Designing a minibinder against the response regulator NasT

The starting design is a 75-residue minibinder with two helices and a trailing loop, which it lays against the response regulator NasT from an unclassified Sarcina (possibly just one domain of that protein). All structures and binding effects described here come from computation, and none has been measured.

Starting binder: MSFEEELDDMLNEAFDRQNELLAAAADADDDDDDDDDDDDFKKFLDAFHEIREDLAEKVNELLGKIVAEDDDEFS

Target: MKQTVPPCSILAAAGTQEMMKAILTVLRDLQTSLAHTGLQLRVTQAGTITEIKQQMAPPGARACPELLLFSMSARDTACIDDLLLLAGKNPQLQTVLLVRREVQAQLAYRCRKYQIYVLSLPLRTQILTEMLRMCLTMRSRLMEKEEELQRMRKKTNEMSIVTKAKCLLIQMRQMTEEEAHYYLEKRAMDEGLSKREVAMGIINMYS

Here is the predicted structure of the unmutated complex.
Amino acid sequence: MKQTVPPCSILAAAGTQEMMKAILTVLRDLQTSLAHTGLQLRVTQAGTITEIKQQMAPPGARACPELLLFSMSARDTACIDDLLLLAGKNPQLQTVLLVRREVQAQLAYRCRKYQIYVLSLPLRTQILTEMLRMCLTMRSRLMEKEEELQRMRKKTNEMSIVTKAKCLLIQMRQMTEEEAHYYLEKRAMDEGLSKREVAMGIINMYS
Amino acid sequence: MSFEEELDDMLNEAFDRQNELLAAAADADDDDDDDDDDDDFKKFLDAFHEIREDLAEKVNELLGKIVAEDDDEFS
Repeated sequence: MKQTVPPCSILAAAGTQEMMKAILTVLRDLQTSLAHTGLQLRVTQAGTITEIKQQMAPPGARACPELLLFSMSARDTACIDDLLLLAGKNPQLQTVLLVRREVQAQLAYRCRKYQIYVLSLPLRTQILTEMLRMCLTMRSRLMEKEEELQRMRKKTNEMSIVTKAKCLLIQMRQMTEEEAHYYLEKRAMDEGLSKREVAMGIINMYS
Repeated sequence: MSFEEELDDMLNEAFDRQNELLAAAADADDDDDDDDDDDDFKKFLDAFHEIREDLAEKVNELLGKIVAEDDDEFS
């Protein structure tokens, strides 16, 4: 029995029915080309940046979109700052923007620190399809690397003692890495011990 | 080189950098307790994400060059 792959949630956004229909046709053809892989695309629709925001809230919801394909009108490009805030709050979100040619370079520069890819219209459908395939490949790769990272955290003998203690503090006490770092430094200073000695105590506590 | 081939090359380069980072993280455990670099995990996460950011920037540079062609199939 083949193992199932989690569906990829895609939010398709456009301000006209004509553009939405074109986007949905590309996504349907993409889904067909992926039939042999078992990957399912779960597509939802939005007409405005406000509707996009509604589907991205609440953060951490199980059905949050993983990919946004947004055809931006001239009016929509005025709201690029809202999109950047949304991308910052959702670091796993990948975004493909379809924009007018005259704003492509400007928007690409504005988006340079985000997982946002800016395509100008008019464009060949093959280019859009290959960009979408890249996004799916990156999603798949990220899932593999997260699994590998979890396996590394479970191989405690192959990590430094300080790193092992930080991982336990993050995992067991729900600390951030920064909080775990500070905790080890503070305890070492207060108790007159090395960080290694404090870390060994933490490891023994949770063993 | 076609768009697809250039994109694949960029992806493979980014994946190679990520694999090197993971291999280096697997080897770092033989170090003694040097407290001045005790946030190695954070450095690893930051480097991993920087590779993704670098890829996105390169892809957008490629996309900027493509727009100069004449025929369109999607508008």

The binder's first helix runs along a target helix, with Phe3, Leu7, Leu11 and Phe15 covering a largely nonpolar stripe that includes Ile127, Met131, Met134 and Met138. The second helix crosses target Leu149 and Met138 and reaches the strand bearing Tyr117 and Leu119. In the tail, Phe74 nestles among hydrophobic target residues. This design is our first lead.

Binder Glu73, in the tail, only grazes target Leu123 and Thr125. Is predicted binding lower or higher after Glu73Gln? Neither; it is essentially the same, and the lead stays. Glutamine brushes the target from Pro122 to Thr125 just as lightly, so the charge here seems to matter little.

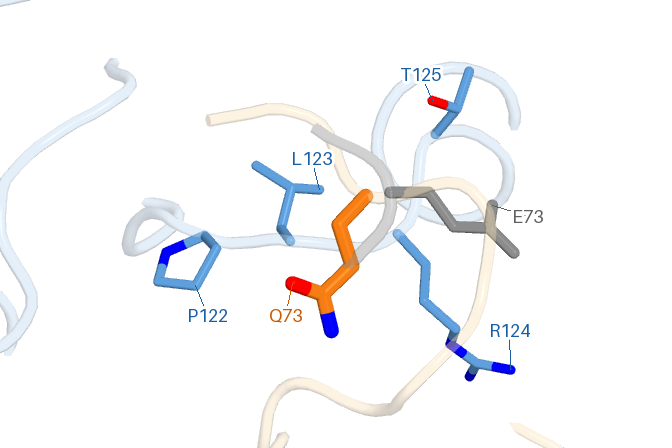
Glu73Gln beside target Pro122, Leu123, Arg124 and Thr125, with the old side chain in gray, the new one in orange and target residues in blue. These views use one predicted model apiece and draw its polar contacts as dashes; the text counts only contacts that most of the models share.

In the second helix, binder Glu53 skims target Arg112, Lys113 and Gln115, while Leu63 packs against Leu119 and Met131 and makes a backbone hydrogen bond with Gln104. How would you describe the impact of Glu53Asp + Leu63Val on predicted binding? Negative, most likely, so neither is kept. The mutant has no reliable pose to inspect. Valine is shorter than leucine and less at home in a helix, but either replacement could be responsible.

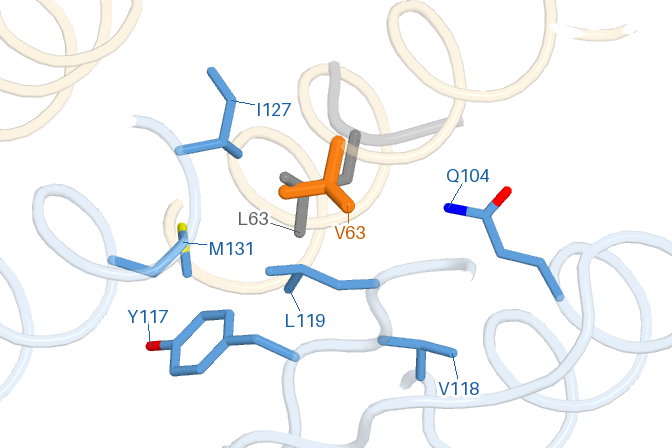
Leu63Val, with the mutant laid onto the earlier pose, near target Gln104, Tyr117, Leu119 and Met131.

Binder Asp29 lies at the fringe, by target Thr156 and Ser160, and Leu55 rests on Met138. Suppose someone claims that Asp29Ala + Leu55His binds better than the current lead. Do you agree? The prediction does, and this mutant becomes the lead. Histidine keeps the Met138 contact, and alanine hardly reaches Thr156. Binder Ala25 now meets target Met152 and Glu53 meets Lys113, while Leu7 leaves Met134. Removing a charge from a very acidic stretch may help, though the two replacements cannot be judged separately.

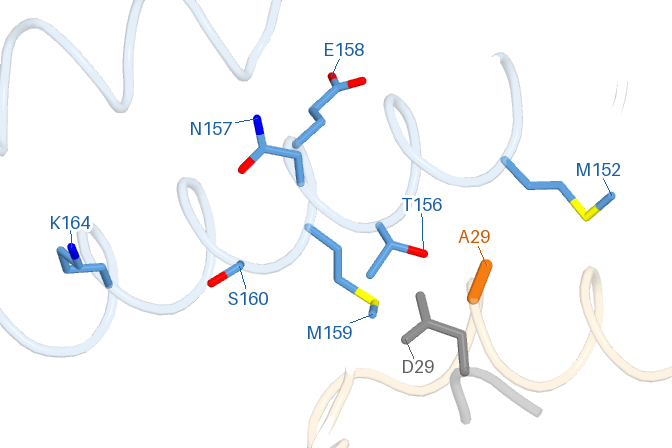
Asp29Ala near target Met152, Thr156 and Ser160.

Binder Glu53 now leans on target Lys113. If Glu53Val were made, would you expect a stronger or weaker binder? Stronger, by the prediction, and valine is carried forward. It packs against both Lys113 and Tyr114, suggesting that this spot suits a nonpolar group lying against the ring and the lysine's carbon chain. Binder His49 also gains a hydrogen bond to the backbone of target Pro91, His55 reaches Met134 and Ile66 packs on Ile127, although Ala25 and Val59 lose contacts.

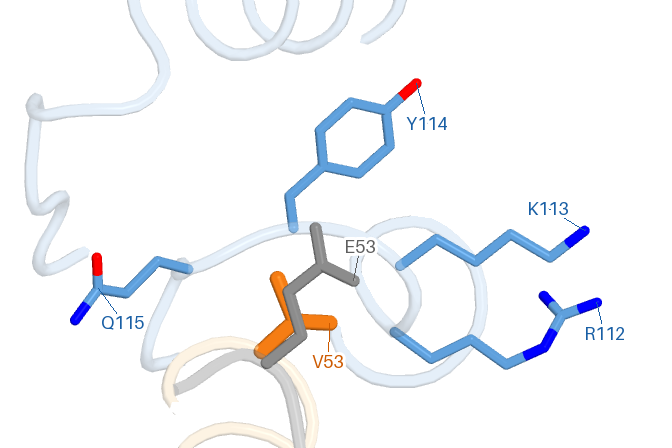
Glu53Val beside target Arg112, Lys113, Tyr114 and Gln115.

Binder Arg52 hydrogen-bonds to target Gln115 and the Pro91 backbone, and lies against Gln115, Met138 and Leu142. Is predicted binding lower or higher after Arg52Gln? Lower, so the lead keeps arginine. Glutamine retains only the packing on Met138. In this setting, the shorter side chain apparently gives up useful contacts and gets nothing in return.

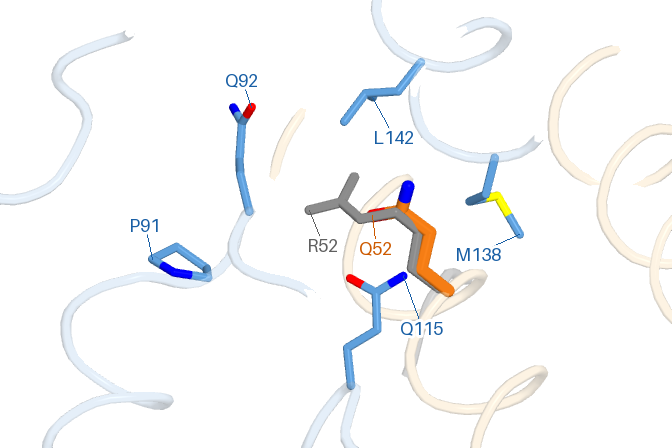
Arg52Gln among target Pro91, Gln115, Met138 and Leu142.

Binder Leu11, in the first helix, covers target Met134, Thr137 and Met138. What impact would Leu11Glu have on predicted binding? Most likely a negative one, and it is set aside. Glutamate touches only Met134, and binder Asn19 loses its hydrogen bond to target Arg141. The probable cost is a charge placed on a greasy patch without a partner in this pose.

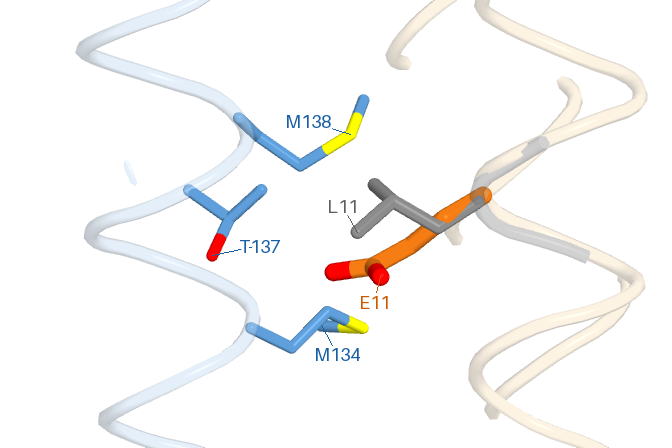
Leu11Glu, with the old binder laid onto the new pose, near target Met134, Thr137 and Met138.

Binder Leu63 still sits on target Leu119 and Met131, with its backbone bonded to Gln104, and Ala68 rests against Pro122. The claim is that Leu63Lys + Ala68Thr binds better than the current lead. Agree or disagree? Disagree; it is predicted to bind far worse, and the lead stands. No trustworthy pose emerges. Pushing a charged lysine into a hydrophobic site is a plausible cause, but the threonine may share the blame.

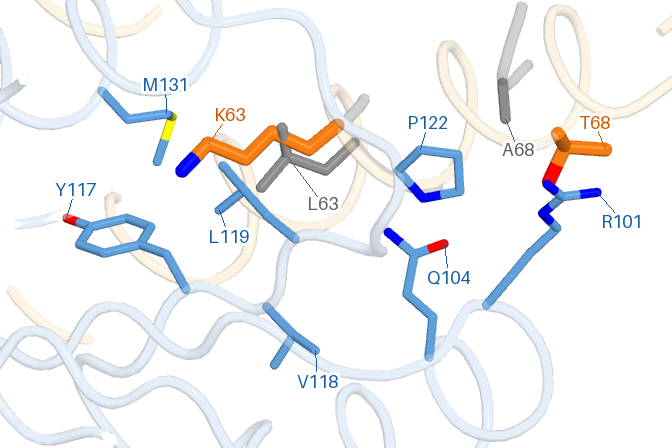
Leu63Lys + Ala68Thr, with the mutant laid onto the earlier pose, near target Gln104, Leu119, Pro122 and Met131.

Binder Asp70, in the tail, has no lasting contact with the target. Would Asp70Leu give a stronger or weaker binder in the model? Weaker, so aspartate remains. Leucine finds target Arg124 and the pose shifts, bringing new contacts that include a salt bridge from binder Asp71 to target Arg101. However, the hydrogen bonds from binder Asn19 to Arg141 and from Leu63 to Gln104 disappear, and Phe74 leaves target Ala22. The new contacts seem not to repay what the shift disturbs.

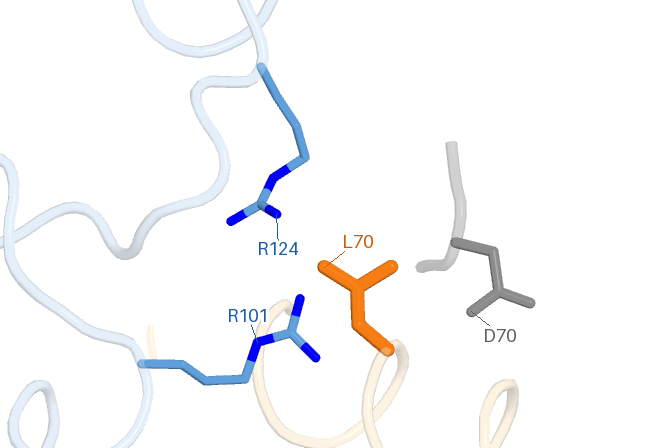
Asp70Leu, with the old binder laid onto the new pose, near target Arg101 and Arg124.

Just past the second helix, binder Ile66 packs against target Ile127. Is computed binding lower or higher after Ile66Thr? Lower, and isoleucine stays. Threonine merely brushes Arg101 and Ile127, and the backbone bond from binder Leu63 to target Gln104 is lost. A smaller, more polar side chain probably cannot maintain this hydrophobic contact.

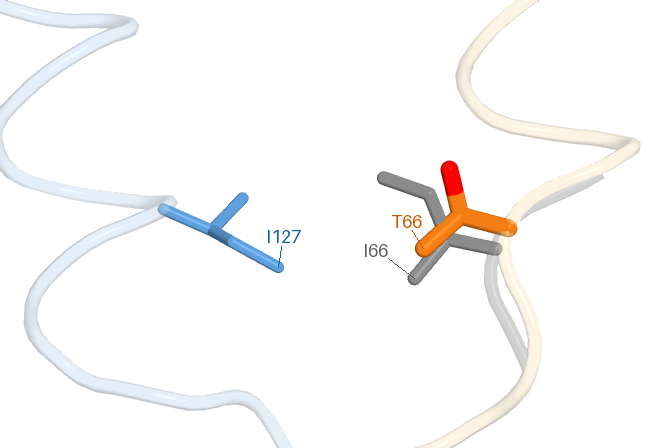
Ile66Thr beside target Ile127.

Take the same contact, binder Ile66 on target Ile127. How would you describe the impact of Ile66Phe on predicted binding? Strongly negative, most likely, and the lead is unchanged. The ring finds no stable contact. Binder Val67 picks up target Arg101, but Phe3 leaves Glu130 and the bond from Leu63 to Gln104 breaks again. Taken with threonine, this suggests that the site needs isoleucine's shape as well as its nonpolar character.

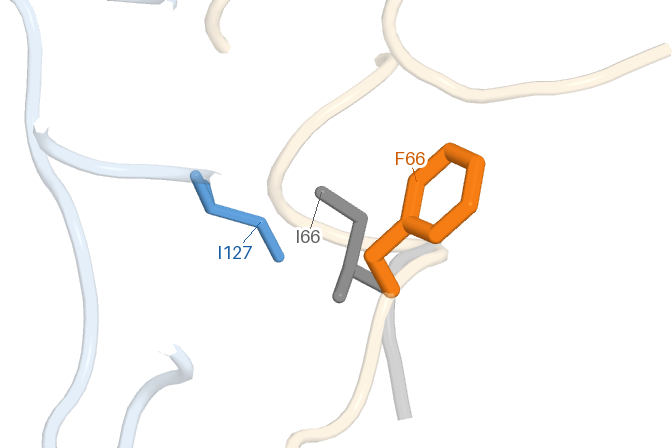
Ile66Phe beside target Ile127.

Near the start of the second helix, binder Asp37 makes no consistent contact, and Phe41 lies on target Leu149, Gln150 and Arg153. Would you agree that Asp37Gly + Phe41Tyr binds better than the current lead? The prediction says it does, and both replacements are carried forward. Tyrosine preserves the ring's packing and adds a hydrogen bond to Gln150. Glycine grazes Glu158, and binder Glu20 gains contact with target Ile170. The hydroxyl suits this partly polar surface, but losing the aspartate could matter too.

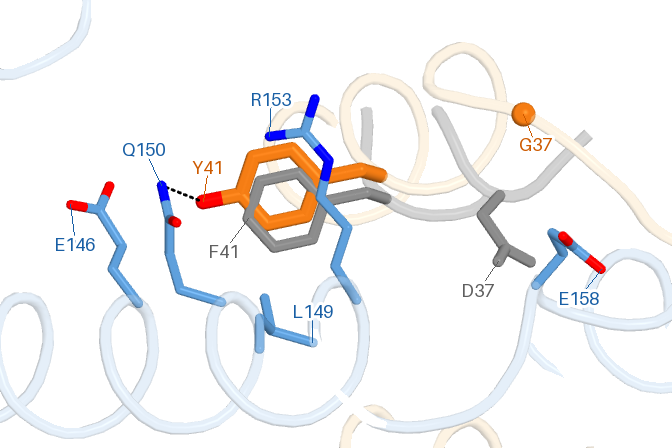
Asp37Gly + Phe41Tyr, with the old binder laid onto the new pose, near target Leu149, Gln150, Arg153 and Glu158.

Binder Leu11 covers target Met134, Thr137 and Met138, and Ala14 scarcely reaches Met138. Phe44 packs on Leu149, Met159 and Cys167, while Arg52 bonds to Pro91 and Gln115 and lies along Met138 and Leu142. If Leu11Glu + Ala14His + Phe44Tyr + Arg52Gln were made, would you call the result stronger or weaker? Stronger, as computed, and it takes over as lead, even though two of these replacements each did worse alone.

This time Glu11 forms a salt bridge with target Arg133 while still touching Met134. His14 packs on Met138, perhaps covering what Leu11 and Arg52 vacate. Tyr44 keeps only Leu149, and Gln52 only Gln115. Binder Gly37 and Asp38 gain hydrogen bonds to target Asn157, and Gln18 meets Lys145. An unfavorable pairing of binder Glu4 with target Glu130 goes away, as does some packing by Phe3 and Glu20. The benefit belongs to the combination, with no single replacement isolated as its cause.

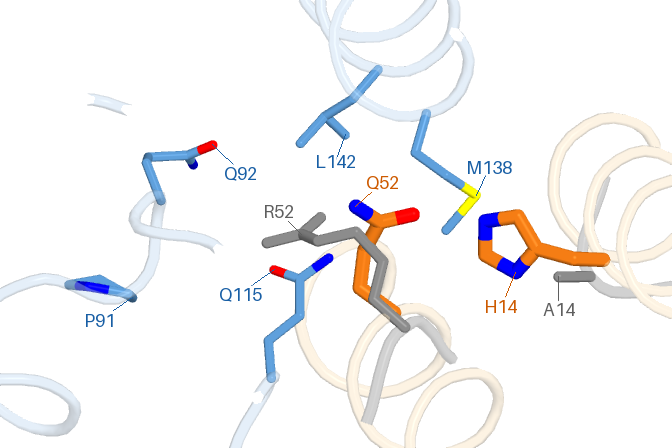
Ala14His + Arg52Gln near target Pro91, Gln115, Met138 and Leu142.

Binder Ala25 lightly touches target Leu149 and Met152, and Leu63 holds its place on Leu119, Met131 and Gln104. Is predicted binding lower or higher after Ala25Met + Leu63Ile? Much lower, and both are dropped. Methionine packs against Leu149 and Met152, and isoleucine keeps Leu119 and Met131 but loses the backbone bond to Gln104. The bonds to target Asn157 also vanish, as does binder Asn60's contact with Ala108. Either the added bulk or the branching close to the backbone might unsettle the helices.

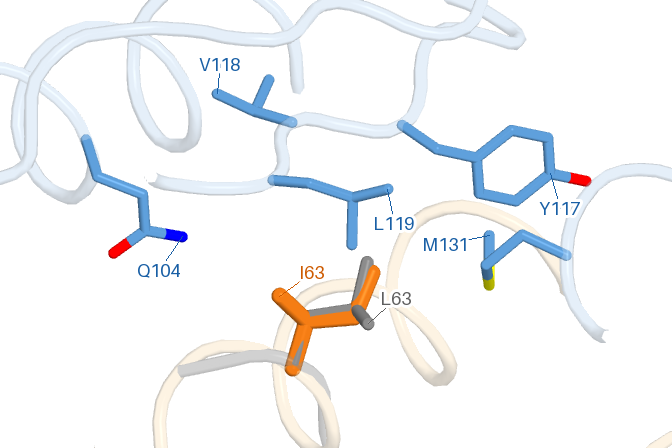
Leu63Ile, with the old binder laid onto the new pose, near target Gln104, Tyr117, Leu119 and Met131.

Binder Ala56 sits against target Gln115 and Tyr117. What would Ala56Arg do to predicted binding? Most likely it does great harm, so alanine stays. Arginine keeps those contacts, packs on Tyr114 and bonds to its backbone, and binder Val59 gains Met134. Yet the bonds to target Asn157 and the contact between binder Gln18 and Lys145 are lost. A long side chain in this snug spot may nudge the binder enough to loosen distant contacts.

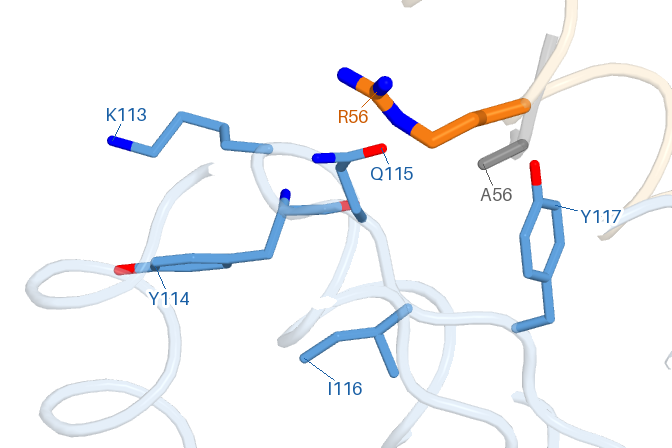
Ala56Arg beside target Tyr114, Gln115 and Tyr117.

Binder Asp30 makes no sustained contact with the target. Someone claims that Asp30Ala binds better than the current lead. Do you agree? The prediction disagrees; it is about equal, and the lead is retained. Alanine also stays clear of the target, which probably explains the indifference.

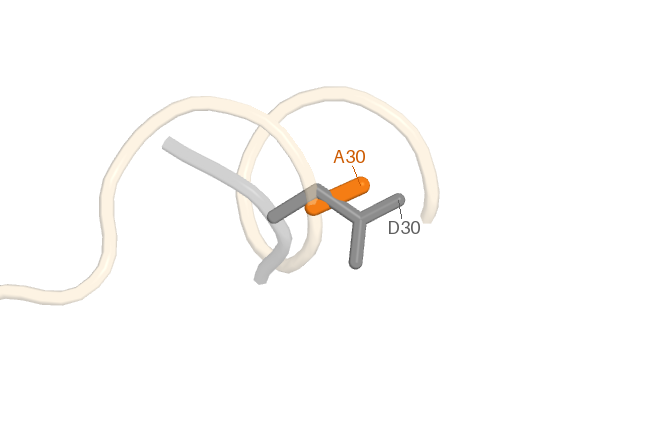
Asp30Ala, with no target residue close enough to be drawn.

The best design overall therefore carries Leu11Glu + Ala14His + Asp29Ala + Asp37Gly + Phe41Tyr + Phe44Tyr + Arg52Gln + Glu53Val + Leu55His. It is predicted to bind far better than the start, and its interface is modelled with confidence.

Final binder: MSFEEELDDMENEHFDRQNELLAAAADAADDDDDDDGDDDYKKYLDAFHEIQVDHAEKVNELLGKIVAEDDDEFS

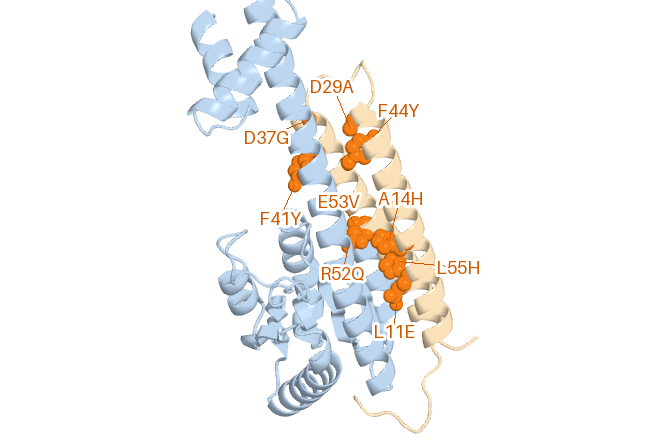
The whole final complex, with the target in pale blue, the binder in pale orange and side chains that differ from the start as orange spheres.

What does NasT want from a binder? The predictions favor covering its methionine-rich stripe, here with binder Phe3, Leu7, His14, His55 and Val59, and placing aromatic rings at binder positions 41, 44 and 48 over target Leu149. They favor valine at 53 against target Lys113 and Tyr114, a small residue at 56 and isoleucine at 66 against Ile127. Leucine is the safest choice at 63, though it was only ever replaced alongside another residue. Binder Asn60, bonded to the target strand, and Phe74, in its hydrophobic pocket, remain anchors, but neither was varied.

Polar groups appear welcome where they find partners, as binder Asp8 and Glu11 do at target Arg133, and Asp38 does at Arg153 and Asn157. The predictions argue against making Leu11Glu or Arg52Gln alone, against arginine at 56, threonine or phenylalanine at 66 and leucine at 70, and more broadly against winning a local contact at the expense of the rest of the interface.